The binder covers a patch of β-strands and an adjoining loop on a Streptomyces protein of peptidase inhibitor family I36. This surface offers nonpolar side chains, exposed backbone groups and a few charges.

Target sequence: MNRLASVLAATALAATSALALSGTAQAASAQTRPTADAVQISADCYTSGGKLYCSNQAHTPMYEHRSFSSRQVDMLETPWSVFNCWGHGDRHSGGNDIWYWTMGDLFARWGNVPASVVFTSQDPPAGMDQC

The starting design is a helical minibinder of 64 residues: VLIELDVDNATDEELENFYNYIKADEELYAMFYKEFAYMPGPPTFKETMKLAYDVYLEYMKLKQ

This is the structural model for those sequences.
């Protein structure tokens, strides 16, 4: 299974969102539509089993607490991740106080990221566990 | 050669070395990354590495 950093699979298989002629972009629904539904790019995220599968800002720090003043413990290096649960913390530039808890890419340390770096259509998304 | 790791008694350095080992193997890391999503929790680093070692053992079994 070459889903290392789901990001790579998402970008390559983002062909599922393309409307081009029958390429990999049509695998998901036989659709290769351009970003005519660009408003729904943030809706590429989904929840399953209480977890959020979603694109995020690459190379973004992860914090020990839901606070920008807390120690940085790891990084999300890739732009697609799985987030385990959500909680309230410092307000951030995303306009809310929602933070997501996940495993970091560099050291497998778990930490918090503000929702401003996770490209959800709603914070918190329906169906995601709270911790 | 099978790596023997006692996750419960391993030092952080031993666990970090193991993580770097699995991260360098694209197929093994993909198996691990798929499985951590099902961890109940929030998991600790040691619990995470215990899952990683279990995935490693399964991976090695499949390769034999």
């Amino acid at each position: 299974m070459n889903r290392l950093a789901s990001v790579l699979a998402a970008t390559a298989l983002a062909a599922t969102s393309a409307l081009a002629l029958s390429g990999t972009a049509q695998a998901a629904s036989a659709q290769t539509r351009p970003t005519a539904d660009a408003v729904q790019i943030s809706a590429d995220c989904y929840t399953s089993g209480g977890k959020l599968y979603c694109s995020n800002q690459a190379h973004t720090p992860m914090y020990e607490h839901r606070s920008f003043s807390s120690r940085q413990v790891d990084m999300l290096e890739t732009p697609w991740s799985v987030f385990n649960c959500w909680g309230h913390g410092d307000r951030h530039s995303g306009g809310n106080d929602i933070w997501y808890w996940t495993m970091g890419d560099l050291f497998a340390r778990w930490g918090n990221v503000p929702a401003s770096v996770v490209f959800t259509s709603q914070d918190p998304p329906a169906g995601m566990d709270q911790c | 050669v099978l790596i023997e790791l006692d996750v419960d008694n391993a030092t952080d350095e031993e666990l970090e070395n193991f993580y770097n080992y699995i991260k360098a193997d694209e197929e093994l890391y993909a198996m691990f990354y798929k499985e951590f999503a099902y961890m109940p929790g929030p998991p600790t680093f040691k619990e995470t590495m215990k899952l990683a070692y279990d995935v490693y053992l399964e991976y090695m079994k499949l390769k034999q």

All structures and binding outcomes here are predicted rather than measured. Each trial alters the baseline, the best design so far, and its substitutions are kept only if they improve on it. Residues belong to the binder unless labelled as the target's.

## Trial 1: Y38G

Y38, in helix 2, has no steady contact with the target. One would expect the Y38G variant to bind more weakly than the baseline. G38 grazes target K51, and the backbones of M39 and G41 gain hydrogen bonds to target K51 and N84. These gains do not explain the loss; glycine may destabilize the helix.

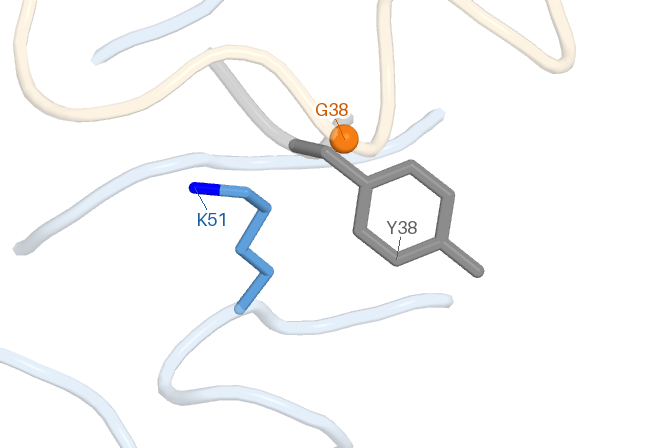
Y38G beside target K51, with the old side chain gray, the new residue orange and the target blue. These views use one predicted model apiece and draw its polar contacts as dashes; only those that persist from model to model count as bonds in the text.

## Trial 2: E26V

E26, also in helix 2, makes no lasting target contact. What E26V produces is much weaker predicted binding. No reliable bound arrangement emerges. Contacts offer no explanation, though valine's low helix propensity may matter.

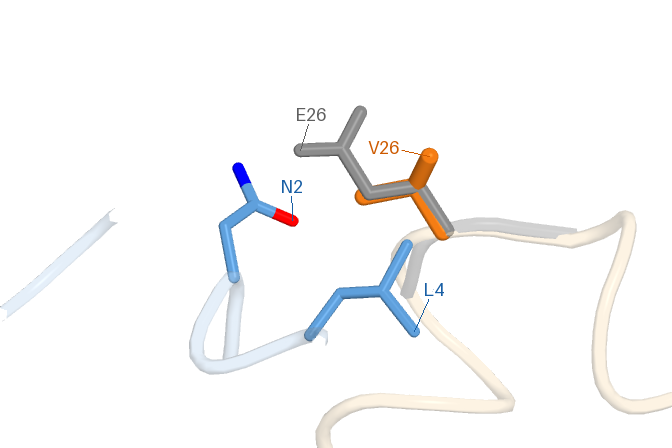
E26V overlaid on the baseline pose, with target N2 and L4.

## Trial 3: F45S

F45, in helix 3, rests against target A108 and R109. The F45S change seems to hurt predicted binding badly. The binder's placement becomes uncertain, probably because a small, polar serine cannot cover the surface that the ring does.

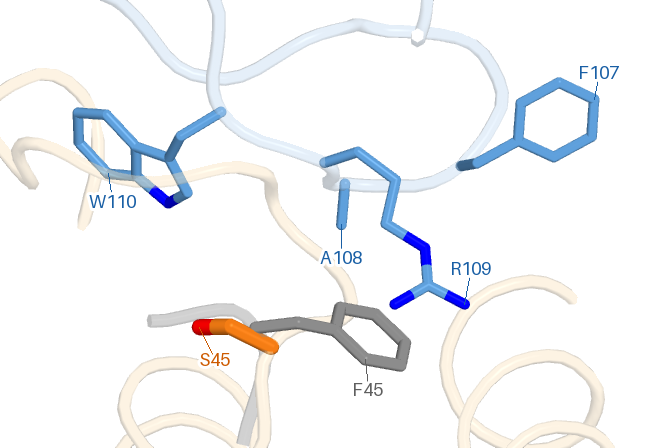
F45S overlaid on the baseline pose, with target F107, A108, R109 and W110.

## Trial 4: N20Q

N20, in helix 1, only brushes target L106. One would expect the N20Q variant to bind more tightly, and it becomes the baseline. Q20 hydrogen-bonds to the backbone of target L106, suggesting that one extra methylene brings the amide within reach.

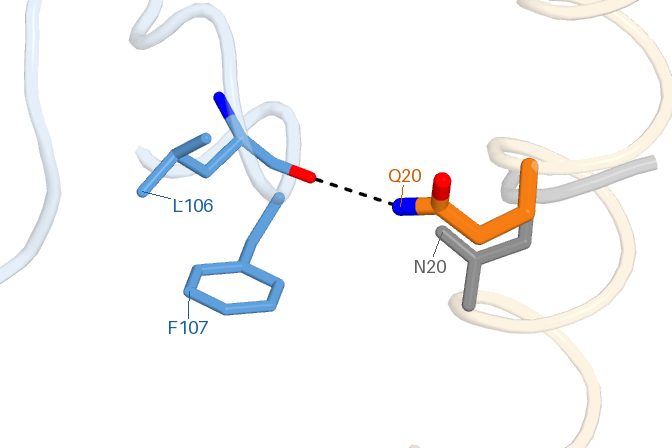
N20Q beside target L106 and F107.

## Trial 5: F45I

Isoleucine replaces the F45 ring that lies against target A108 and R109. The predicted result is far weaker binding, with no dependable pose. Hydrophobicity alone appears insufficient, since a branched side chain lacks the ring's flat face.

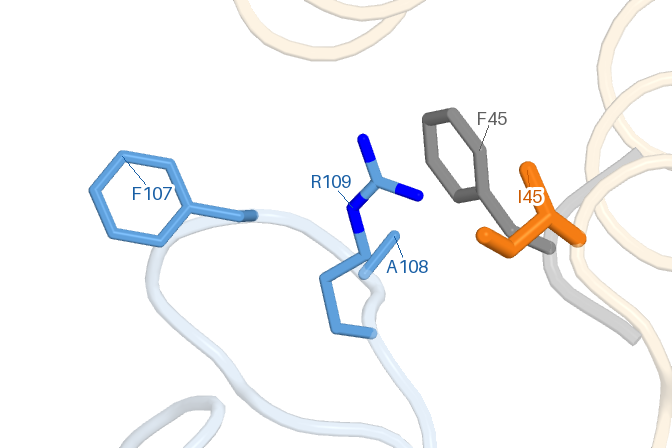
F45I overlaid on the baseline pose, with target F107, A108 and R109.

## Trial 6: Q20F

Q20 holds a hydrogen bond to the backbone of target L106. The Q20F change seems to do little to predicted binding, so glutamine stays. F20 leans on target F107, and this nonpolar contact may roughly repay the lost bond.

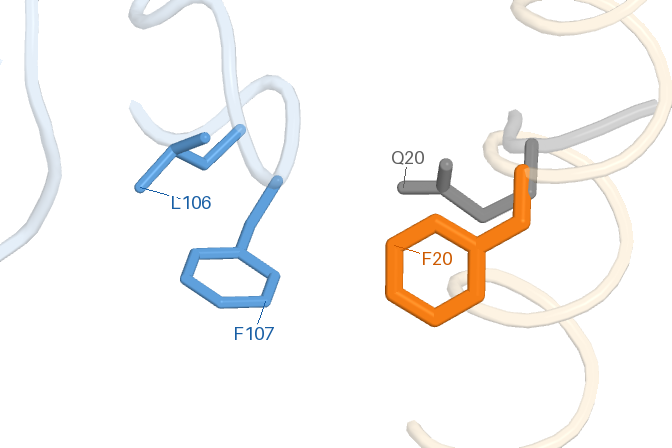
Q20F beside target L106 and F107.

## Trial 7: F36Y

F36, in helix 2, sits against target M103 and W110. One would expect the F36Y variant to bind much more weakly. Y36 keeps both contacts and hydrogen-bonds to the backbone of target V82, but K23 loses its bond to the backbone of target D105, and Y33 leaves target M103. Accommodating the hydroxyl may cost more than its bond returns.

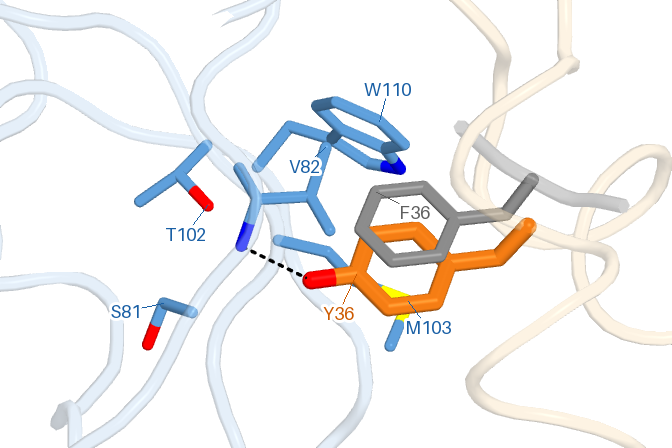
F36Y among target V82, M103 and W110.

## Trial 8: F45E

Glutamate takes the place of F45 against target A108 and R109. What F45E produces is far weaker modelled binding. The complex is poorly defined, so any attraction to the arginine apparently fails to replace the ring's packing.

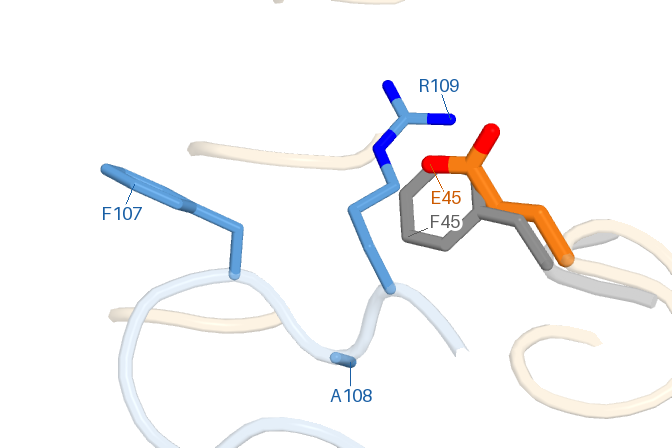
F45E overlaid on the baseline pose, with target F107, A108 and R109.

## Trial 9: F32Q

F32, in helix 2, presses on target M103. The F32Q change seems to damage predicted binding severely, leaving no trustworthy pose. A polar amide is probably a poor partner for methionine, which associates readily with aromatic rings.

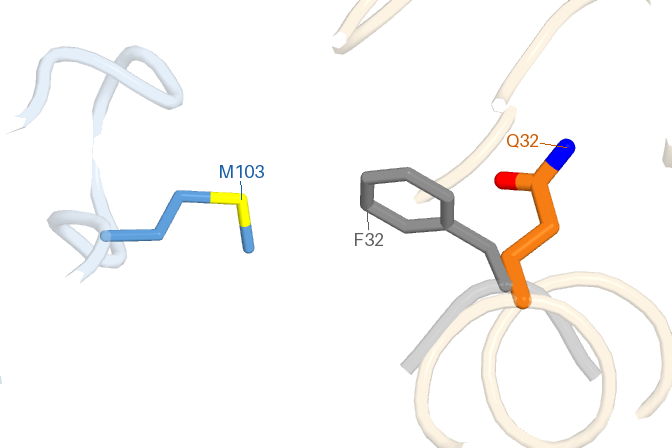
F32Q overlaid on the baseline pose, with target M103.

## Trial 10: F45W

This substitution enlarges the ring that meets target A108 and R109. One would expect the F45W variant to bind far more weakly. It cannot be placed with confidence, which suggests that the site selects for size and shape as well as aromatic character.

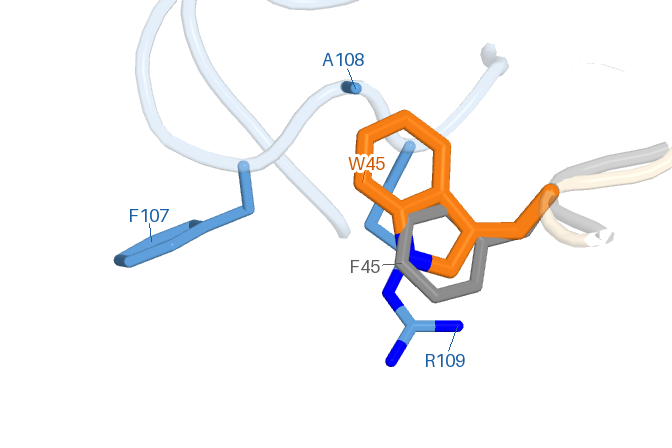
F45W overlaid on the baseline pose, with target F107, A108 and R109.

## Trial 11: T48W

T48, in helix 3, hydrogen-bonds to target W110. What T48W produces is a steep fall in predicted binding, without a settled pose. Tryptophan removes the hydroxyl and probably crowds a space suited to a small residue.

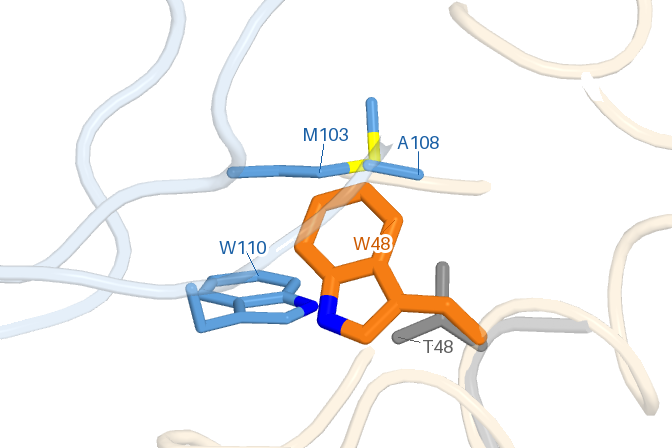
T48W overlaid on the baseline pose, with target M103, A108 and W110.

## Trial 12: Y29L and Y38W

In helix 2, Y29 lightly contacts target M103 and D105, while Y38 now skims target Y53. Together, Y29L and Y38W seem to hurt predicted binding greatly. No clear binding mode results. Such faint contacts explain little, and neither substitution can be blamed separately.

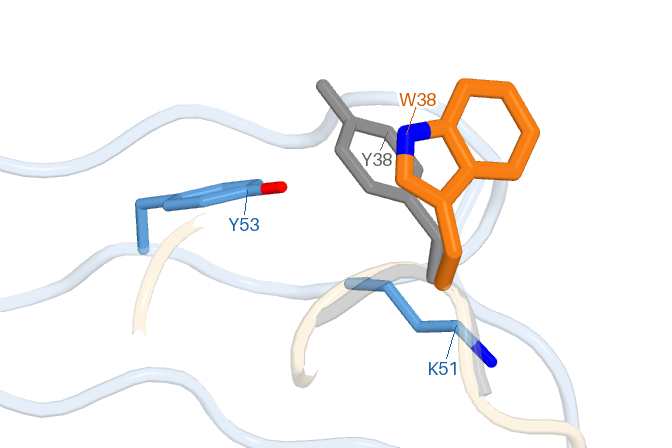
Y38W overlaid on the baseline pose, with target K51 and Y53.

## Trial 13: P43Y

P43, in the loop before helix 3, nestles against target W110. One would expect the P43Y variant to bind much more weakly. Its pose is uncertain; proline may supply both a compact partner for the indole and a restraint on the loop.

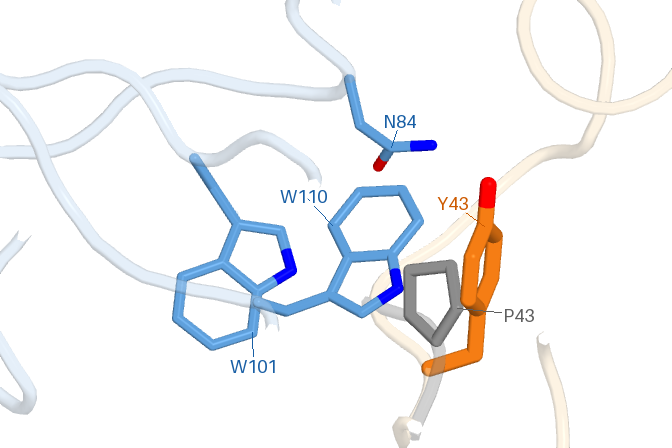
P43Y overlaid on the baseline pose, with target N84, W101 and W110.

## Trial 14: Y33R

Y33, in helix 2, contacts target V82 and M103 and hydrogen-bonds to that valine's backbone. What Y33R produces is far weaker computed binding, with no reliable placement. Among these neighbours, arginine apparently cannot make up for the tyrosine's contacts.

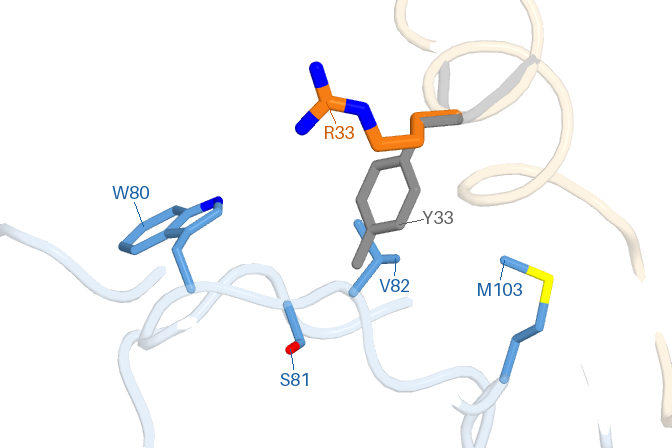
Y33R overlaid on the baseline pose, with target W80, S81, V82 and M103.

## Trial 15: E16W

E16, in helix 1, forms a salt bridge with target R109. The E16W change seems to weaken predicted binding sharply. The interface becomes ill defined, plausibly through the lost charge pair, the added bulk or both.

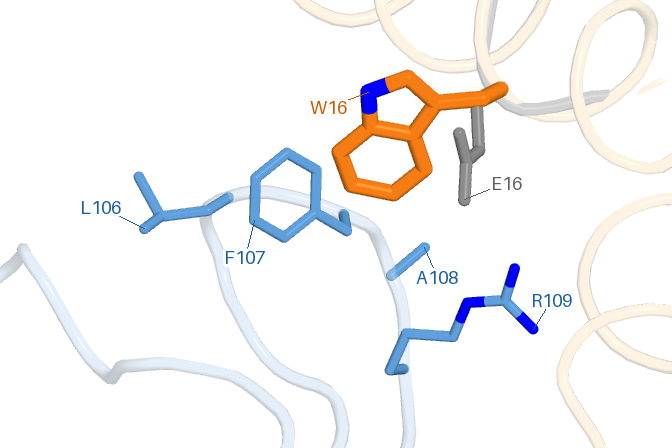
E16W overlaid on the baseline pose, with target L106, F107, A108 and R109.

## Trial 16: P42Q

P42, in the loop before helix 3, lies against target W101. One would expect the P42Q variant to bind more tightly, and it becomes the baseline. Q42 retains that contact and reaches target C85 and C131. The backbones of A37 and G41 gain hydrogen bonds to target K51 and N84, although K23 loses its bond to target D105. A longer side chain on a freer backbone may let the loop fit more closely.

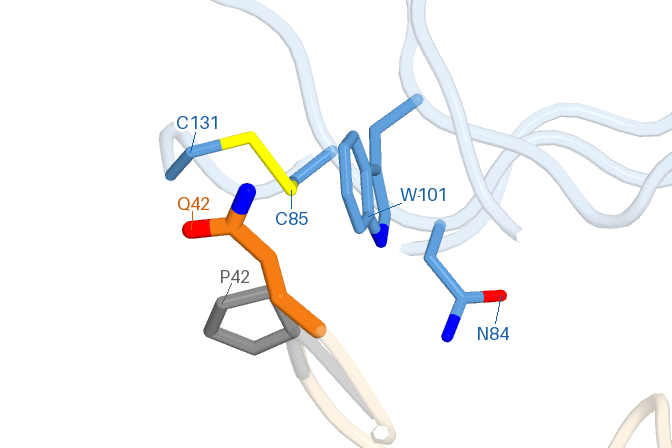
P42Q among target N84, C85, W101 and C131.

## Trial 17: Y33R and F36A

Y33 now only grazes target W80, S81 and V82, while F36 meets target M103 and W110. Together, Y33R and F36A seem to help predicted binding, and both are kept.

R33 forms a salt bridge with target D105, both new residues touch target M103, and M39 takes up contact with target W110. The K23 hydrogen bond moves from the backbone of target L106 to that of target D105. Since Y33R alone fares poorly, alanine may make room for arginine. However, F36A is never tested alone, and this baseline also carries P42Q.

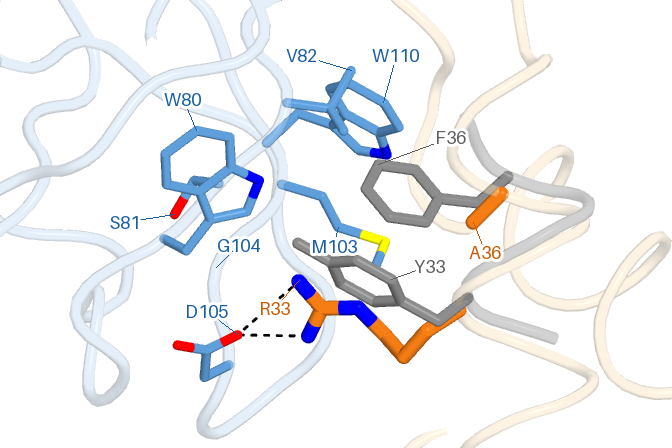
Y33R and F36A among target V82, M103, D105 and W110.

## Trial 18: F45L

F45 still covers target A108 and R109. What F45L produces is much weaker predicted binding. The binder shifts, leaving L45 in only glancing contact with target F107, A108 and R109. As with the other replacements here, phenylalanine's particular shape seems to be what is missing.

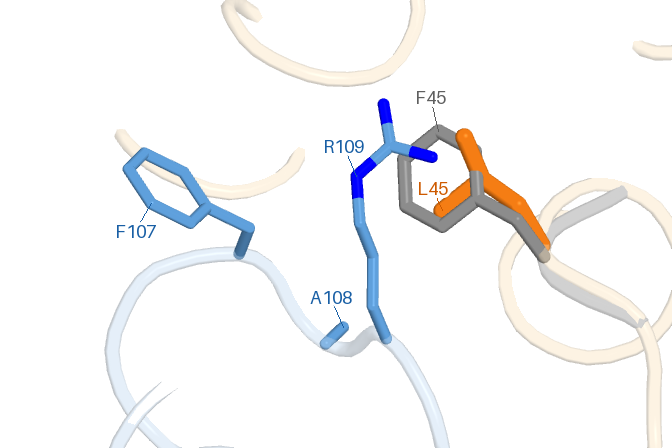
F45L with target F107, A108 and R109, the baseline overlaid on the variant's pose.

## What the target wants

The best design comes from trial 17 and carries N20Q, Y33R, F36A and P42Q. It has a confidently modelled interface and is predicted to bind far better than the start.

Its sequence: VLIELDVDNATDEELENFYQYIKADEELYAMFRKEAAYMPGQPTFKETMKLAYDVYLEYMKLKQ

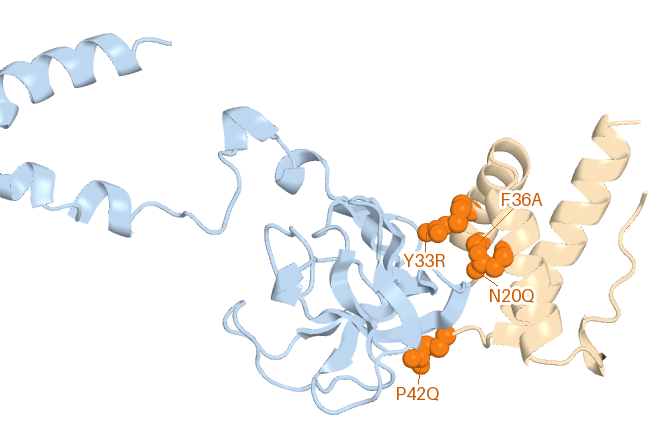
The final complex, with the target pale blue, the binder pale orange and side chains that differ from the start as orange spheres.

The predictions favor a closely fitted nonpolar core: F45 against target A108 and R109, F32 against target M103, and P43 against target W110, which also bonds to the small, polar T48. Y19 lies along target D105 to A108, though its contribution is untested.

Around this core, they favor acidic residues facing target R109, namely E16 and the untested D12. Position 20 accepts either glutamine, for a hydrogen bond, or phenylalanine, for packing. Glutamine is preferred to proline at 42, and arginine at 33 pairs with target D105 in the design that also has alanine at 36.

They disfavor every tested replacement of F45, a polar side chain at 32, bulky aromatics at 16, 43 and 48, and tyrosine at 36. Valine at 26 and glycine at 38 are also best avoided, a reminder that helix positions with little target contact can still affect predicted binding.